Researcher: The target is a PRC-barrel domain containing protein: MTQQRDDSQDLLEKLGDTNLMLSDPGEDIRGRKVVDANGQDIGHVSALFIDKSERKIRFLQVGAGGFLGIGEREFFVPIEDVSSTSHSEVHISHNRDQVIAAPHFDPKLTTKYDRNFFYPYYGYYGITPYWGGGMY

The starting minibinder is: MTIEEMKKEIVEFYKLYAKDKKILEKLINSVSDEEVKQAYDIFFGPKNVKDARVKPAEFDGKSDEEIFKFLMKKAKELAKKQ

Structure prediction before any mutation:
């Protein structure tokens, strides 16, 4: 018999779509400017994606304006890529071109932000997924 | 950074929790410049976000004014830990 997992625990949720808040509002970085490893502006933290089972932030969603020449874009950056925060800024360890080249997604076609959705981002950024490895 | 610029950023940040920007703008103009700077320094300073945790929101049933007062009080509490 195949073992079934409860996939509801495999989802990340956008913090703003939940009835949750940060335990310390002083750690809430939504709205801060995101700068790359060279100090270049990528955009702003448009959302935080959380793991409800461990109650932790796992991904930033970064919104970039039309200066990329392709309209407004959203990018996922794992929280592990944050190198520091400073005065209204979030600094990440990758550069702007690397963030833009991360796995693409279409927000209109993305209905579920589960482990399968995020697994390629962990691979791309060279980070061990928080669930301890691959999914299947 | 001017006090007025700090107020603007605080209002945009508090909108993540409260909804009415006009109420927040009125309320932030009613607190002292020292309180504005304290809240700005707490909410916009360096943080260790990798270890941040979430909990159920404490704002169920609370007005925007009550949420504003909670956040200002939280800033004061966090400043005392420094």
């Amino acid at each position: 018999m195949t073992q079934q997992r409860d996939d509801s625990q495999d989802l990340l949720e956008k913090l703003g779509d939940t009835n949750l808040m940060l335990s310390d509002p002083g750690e809430d970085i939504r709205g801060r400017k995101v700068v790359d490893a060279n100090g270049q502006d990528i955009g702003h933290v448009s959302a935080l994606f959380i793991d409800k089972s461990e109650r932790k932030i796992r991904f930033l969603q970064v919104g970039a304006g039309g200066f990329l020449g392709i309209g407004e874009r959203e990018f996922f950056v794992p929280i592990e890529d944050v190198s520091s925060t400073s005065h209204s800024e979030v600094h990440i360890s990758h550069n702007r071109d690397q963030v833009i080249a991360a796995p693409h997604f279409d927000p209109k076609l993305t209905t579920k932000y589960d482990r399968n959705f995020f697994y390629p981002y962990y691979g791309y950024y060279g980070i061990t997924p928080y669930w301890g490895g691959g999914m299947y | 950074m001017t006090i007025e610029e700090m107020k603007k950023e605080i209002v945009e940040f508090y909108k993540l929790y409260a909804k009415d920007k006009k109420i927040l703008e009125k309320l932030i103009n009613s607190v002292s410049d020292e309180e504005v700077k304290q809240a700005y320094d707490i909410f916009f300073g360096p943080k260790n976000v990798k270890d941040a945790r979430v909990k159920p929101a404490e704002f169920d049933g609370k007005s925007d004014e009550e949420i504003f007062k909670f956040l200002m009080k939280k800033a004061k509490e966090l400043a005392k830990k420094q």

Modeller: All structures and binding effects here, however plausible, are computed predictions rather than measurements.

Researcher: The first step is K55E. Binder K55 pairs backbones with target M21 and lies against M21 and S23. Does the variant gain or lose affinity?

Modeller: It gains predicted affinity and becomes the current lead. E55 keeps the pairing and S23 contact, while binder F70 takes over packing against M21. Binder K50 adds a backbone hydrogen bond to target K56, so the benefit may be indirect.

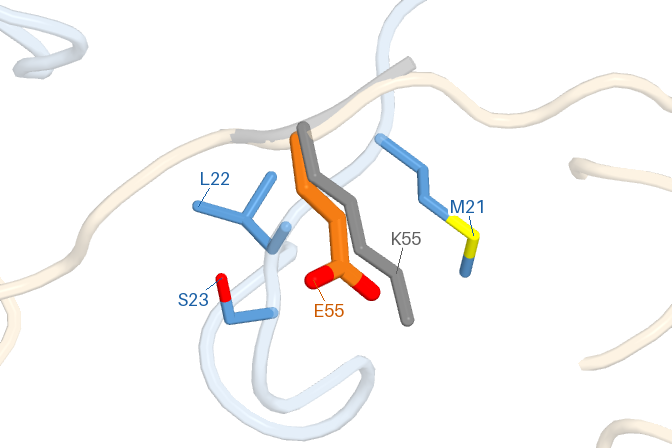
K55E beside target M21 and S23, with the old side chain gray, the new orange and target residues blue. Throughout, dashed lines are the polar contacts of just the one model drawn; some don't hold up in repeat predictions, and the text doesn't count them.

Researcher: In F13I/Y40F, the old phenylalanine touches target P25 and D28, and the tyrosine grazes H87. What is the expected outcome?

Modeller: Probably improved binding, so both carry forward. I13 keeps only P25, and F40 makes no stable contact. Binder L16 now reaches D28, perhaps because its helix settles better, but neither mutation can be credited alone.

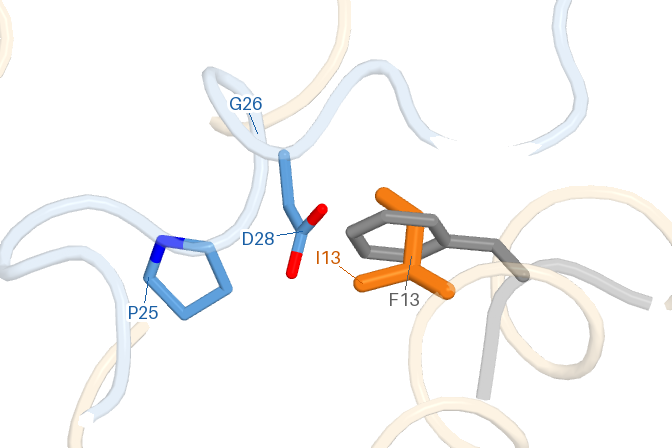
F13I near target P25 and D28.

Researcher: N48Y/A52R changes a loop where N48 skims target E27 and A52 meets target E27 and I57. Does it weaken binding?

Modeller: Yes, predicted binding is far weaker. Y48 finds no lasting partner, although R52 forms a salt bridge with E27 and reaches target L22, I29 and I79. Binder K47 and V49 lose contacts, suggesting the added bulk displaces the loop.

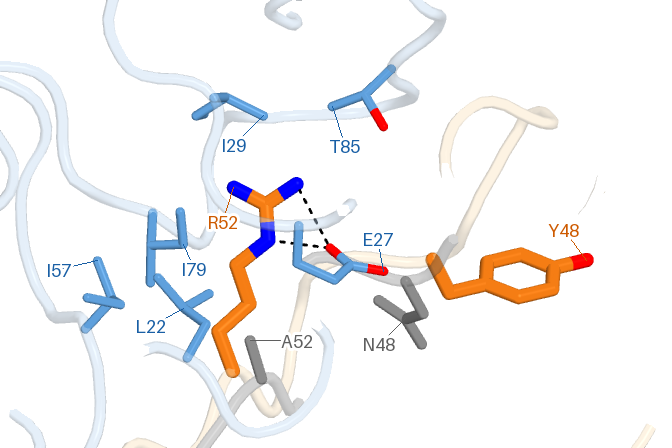
N48Y/A52R near target L22, E27 and I57.

Researcher: F43K replaces a helix residue resting on target P25 and G26. Is binding preserved?

Modeller: No, it is predicted to fall sharply. K43 only brushes target G26 and R32. Lysine probably cannot cover the proline and glycine surface as a flat ring does.

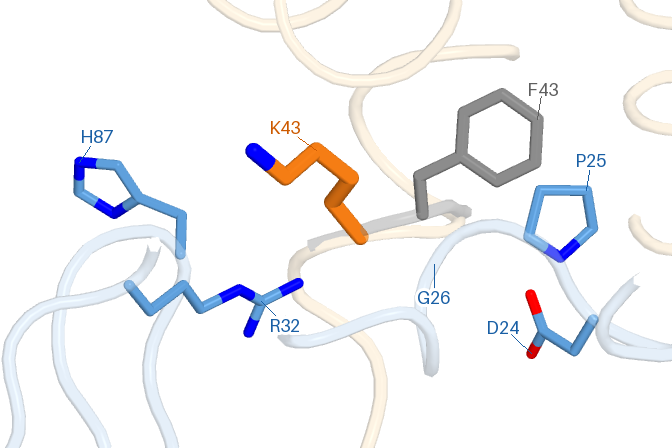
F43K near target P25, G26 and R32.

Researcher: In R53P/L78V, the arginine's backbone bonds to target S23 and the leucine touches target D24. Better, worse or tie?

Modeller: Far worse, by prediction. Both positions keep those contacts, but binder K50 loses its bond to target K56. Proline may constrain the loop, though the contacts hardly explain so large a drop.

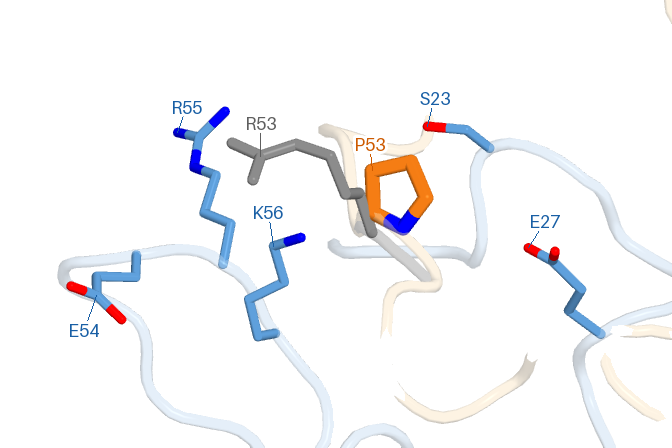
R53P near target S23 and K56.

Researcher: L71K/K74H alters the fourth helix, where L71 lightly touches target M21 and P25, and K74 leans on P25. Is affinity gained or lost?

Modeller: Much of the predicted affinity is lost, and the binder cannot be placed reliably. A charge at 71 might disturb nonpolar packing, but the histidine could also be responsible.

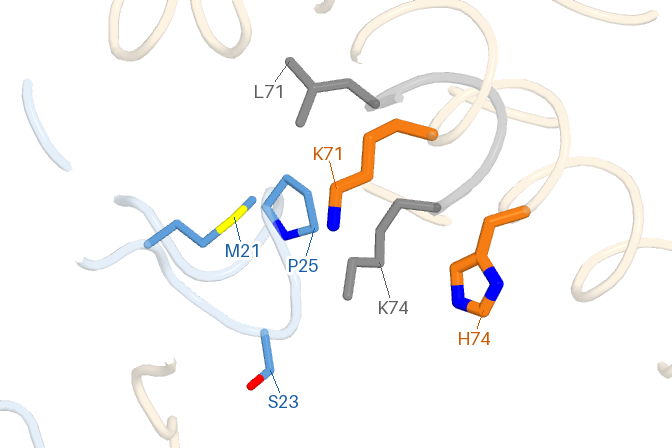
L71K/K74H with target M21, S23 and P25.

Researcher: A57S changes a loop alanine that pairs backbones with target N19 and touches L20 and M21. What should we expect?

Modeller: Diminished binding is expected. S57 keeps those contacts, while binder E55 loses a hydrogen bond it makes to target S23 in the current lead. A hydroxyl may suit these nonpolar neighbours poorly.

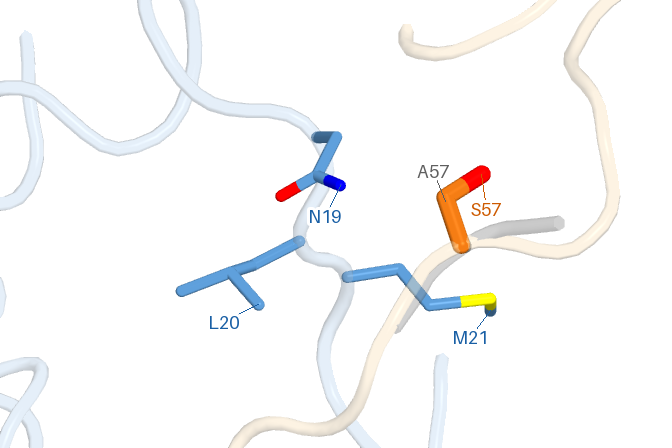
A57S beside target N19, L20 and M21.

Researcher: In F44W/V54A, the phenylalanine touches target H87, and the strand valine nestles among target L20, M21, L22, I50 and R55. Is this a weaker binder?

Modeller: Yes, weaker as modelled. W44 retains H87. A54 still pairs backbones with R55 but packs only against L20, so an underfilled hydrophobic patch is a likely cause.

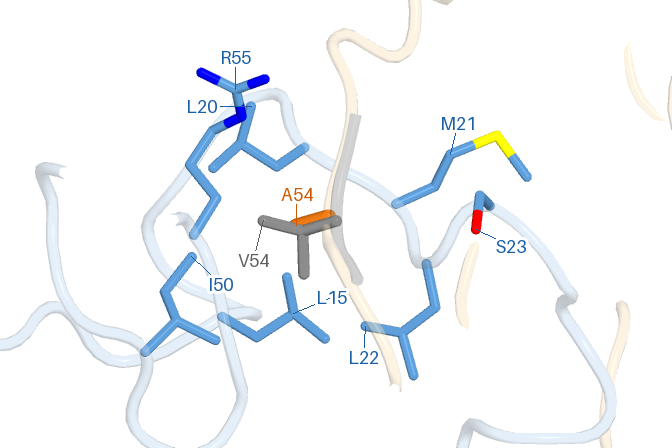
V54A among target L20, L22, I50 and R55.

Researcher: Next is K47R/V49I. Binder K47 forms a salt bridge with target D24 and touches G26 and E27; V49 contacts target E27, I79, V82 and T85. Does binding hold?

Modeller: No, computed binding is greatly reduced. R47 keeps the bridge but leaves G26, while I49 adds target I29 and I57. Two enlarged residues may crowd this loop.

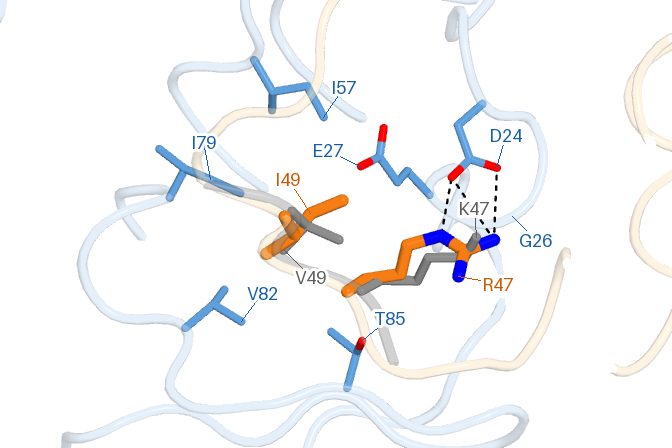
K47R/V49I near target D24, E27 and I79.

Researcher: In L16W/V54E, the leucine lies on target D28 and R30, and the valine fills the patch around target L20, L22 and I50. How would you tag it?

Modeller: Far worse in the predictions, with no dependable bound arrangement. Burying glutamate among hydrophobic residues is the likeliest problem, though tryptophan may contribute.

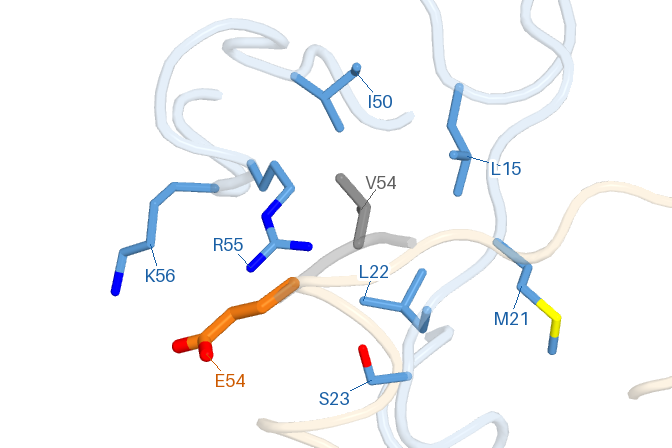
V54E laid onto the earlier design's pose, near target L22, I50 and R55.

Researcher: L16F/F44M replaces that same leucine, on target D28 and R30, and the phenylalanine on target H87. What is the likely result?

Modeller: Diminished binding is predicted. F16 keeps R30 but loses D28, and M44 still meets H87. The ring may fit less well than leucine, but the two effects are not separated.

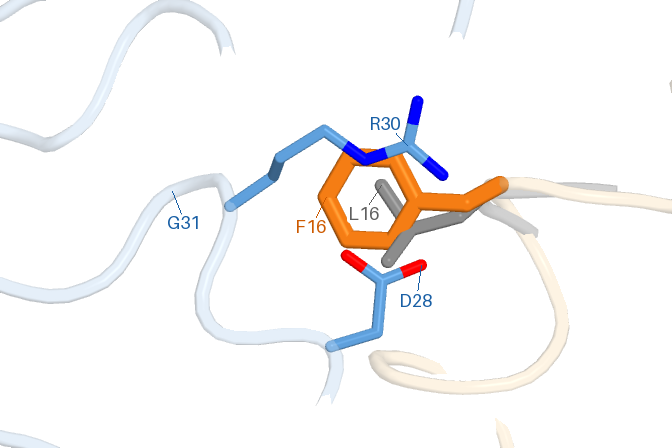
L16F near target D28 and R30.

Researcher: In I13L/V49I, binder I13 touches target P25, and V49 sits among target E27, I79, V82 and T85. Does this weaken binding?

Modeller: No, predicted binding is stronger, and this becomes the current lead. L13 keeps P25, binder L71 regains it, and I49 adds target I29. Fuller nonpolar packing may help. The earlier loss with V49I therefore probably involves K47R, alone or in combination.

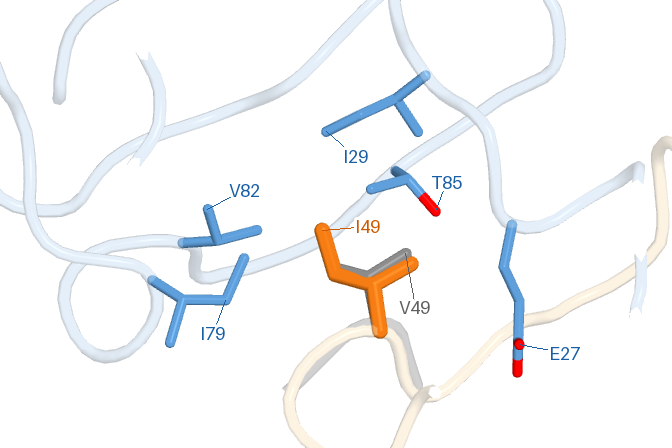
V49I among target I29, I79 and V82.

Researcher: F70L removes a fourth-helix ring that lies against target M21. Is binding preserved?

Modeller: Yes, essentially preserved in the prediction, and the current lead stays. L70 has no persistent target contact, suggesting the ring is dispensable while other binder residues cover M21.

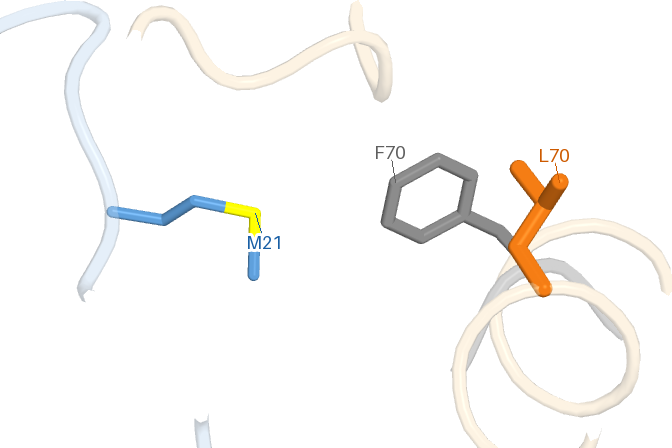
F70L near target M21.

Researcher: In E9D/E55F, binder E9 touches target H87, while E55 pairs with target M21 and hydrogen-bonds to S23. Better, worse or tie?

Modeller: Worse, as computed. D9 scarcely reaches H87. F55 keeps the pairing, but it and binder R53 each lose a hydrogen bond to S23. Either the shorter reach or the lost bonds could matter.

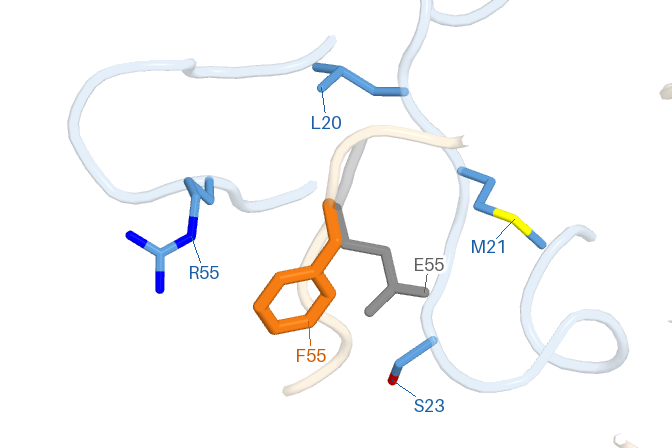
E55F beside target M21 and S23.

Researcher: L13K/N48T replaces the leucine on target P25 and the asparagine grazing target E27. Does affinity rise or fall?

Modeller: Predicted affinity falls. T48 remains marginal. K13 hydrogen-bonds to the backbone of target P25 and D28 but approaches target R32, so repulsion and lost packing may outweigh the new bonds.

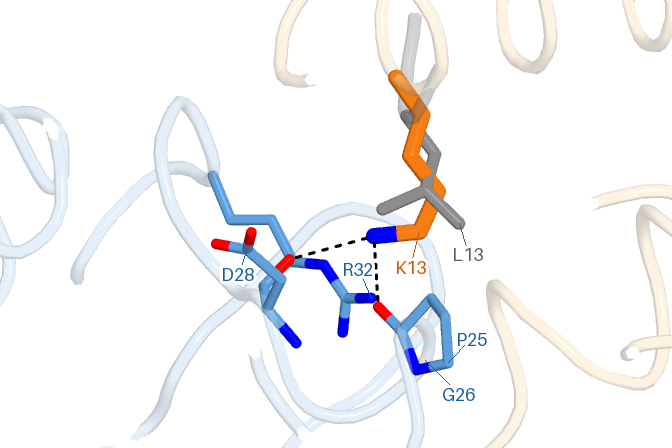
L13K near target P25, D28 and R32.

Researcher: In I49V/E55V, the isoleucine contacts the patch around target I29 and I79, and the glutamate bonds to target M21 and S23. What is expected?

Modeller: Probably unchanged binding, so neither is kept. V49 loses I29, while V55 keeps the backbone pairing and trades the S23 hydrogen bond for packing against M21. These effects may be small or may cancel.

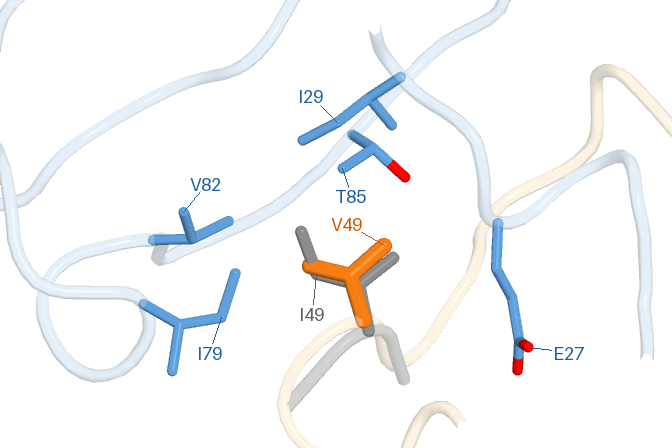
I49V among target I29, I79 and V82.

Researcher: F40Y/K74R changes the phenylalanine now resting on target H87 and the lysine on target P25. Is the binder weaker?

Modeller: No, predicted binding is about the same, and the current lead stands. Y40 only skims H87, while R74 keeps P25 and bonds to the backbone of target S23. That gain may offset looser packing at H87.

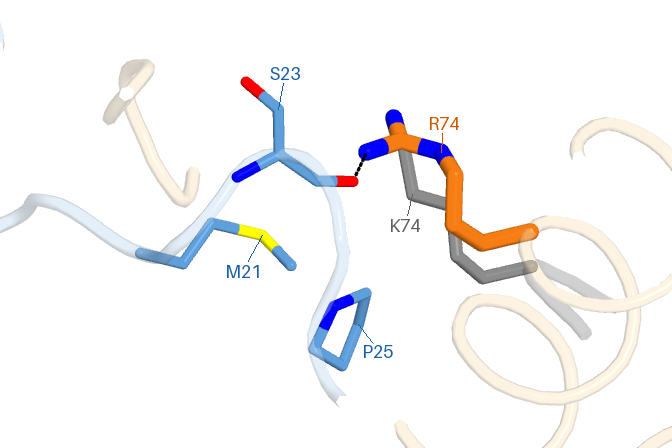
K74R near target S23 and P25.

Researcher: Which design is best overall?

Modeller: The one carrying F13L/Y40F/V49I/K55E, with a confidently modelled interface and far better predicted binding than the start: MTIEEMKKEIVELYKLYAKDKKILEKLINSVSDEEVKQAFDIFFGPKNIKDARVEPAEFDGKSDEEIFKFLMKKAKELAKKQ

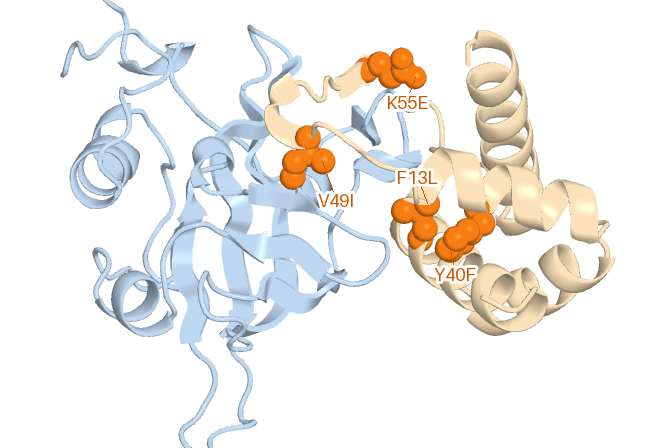
The final complex, with the target pale blue, the binder pale orange and side chains that differ from the start as orange spheres.

Researcher: What does this target want from a binder?

Modeller: The predictions favor backbone pairing from binder residues 53 to 57 with target N19, M21, S23 and R55, with valine at 54 filling the hydrophobic patch. Binder 55 favors glutamate over lysine, and 57 alanine over serine.

They also favor covering target P25 with phenylalanine at binder 43 and an aliphatic residue at 13, and placing isoleucine or valine at 49 against target I79 and V82. Binder L16, K47, A52, R53 and L71 look worth keeping, though that evidence comes from paired mutations. Position 70 tolerates leucine.

They disfavor new charges at binder 13, 43, 54 and 71, shrinking 54, and extra bulk at 47, 48 or 52, even when it adds contacts.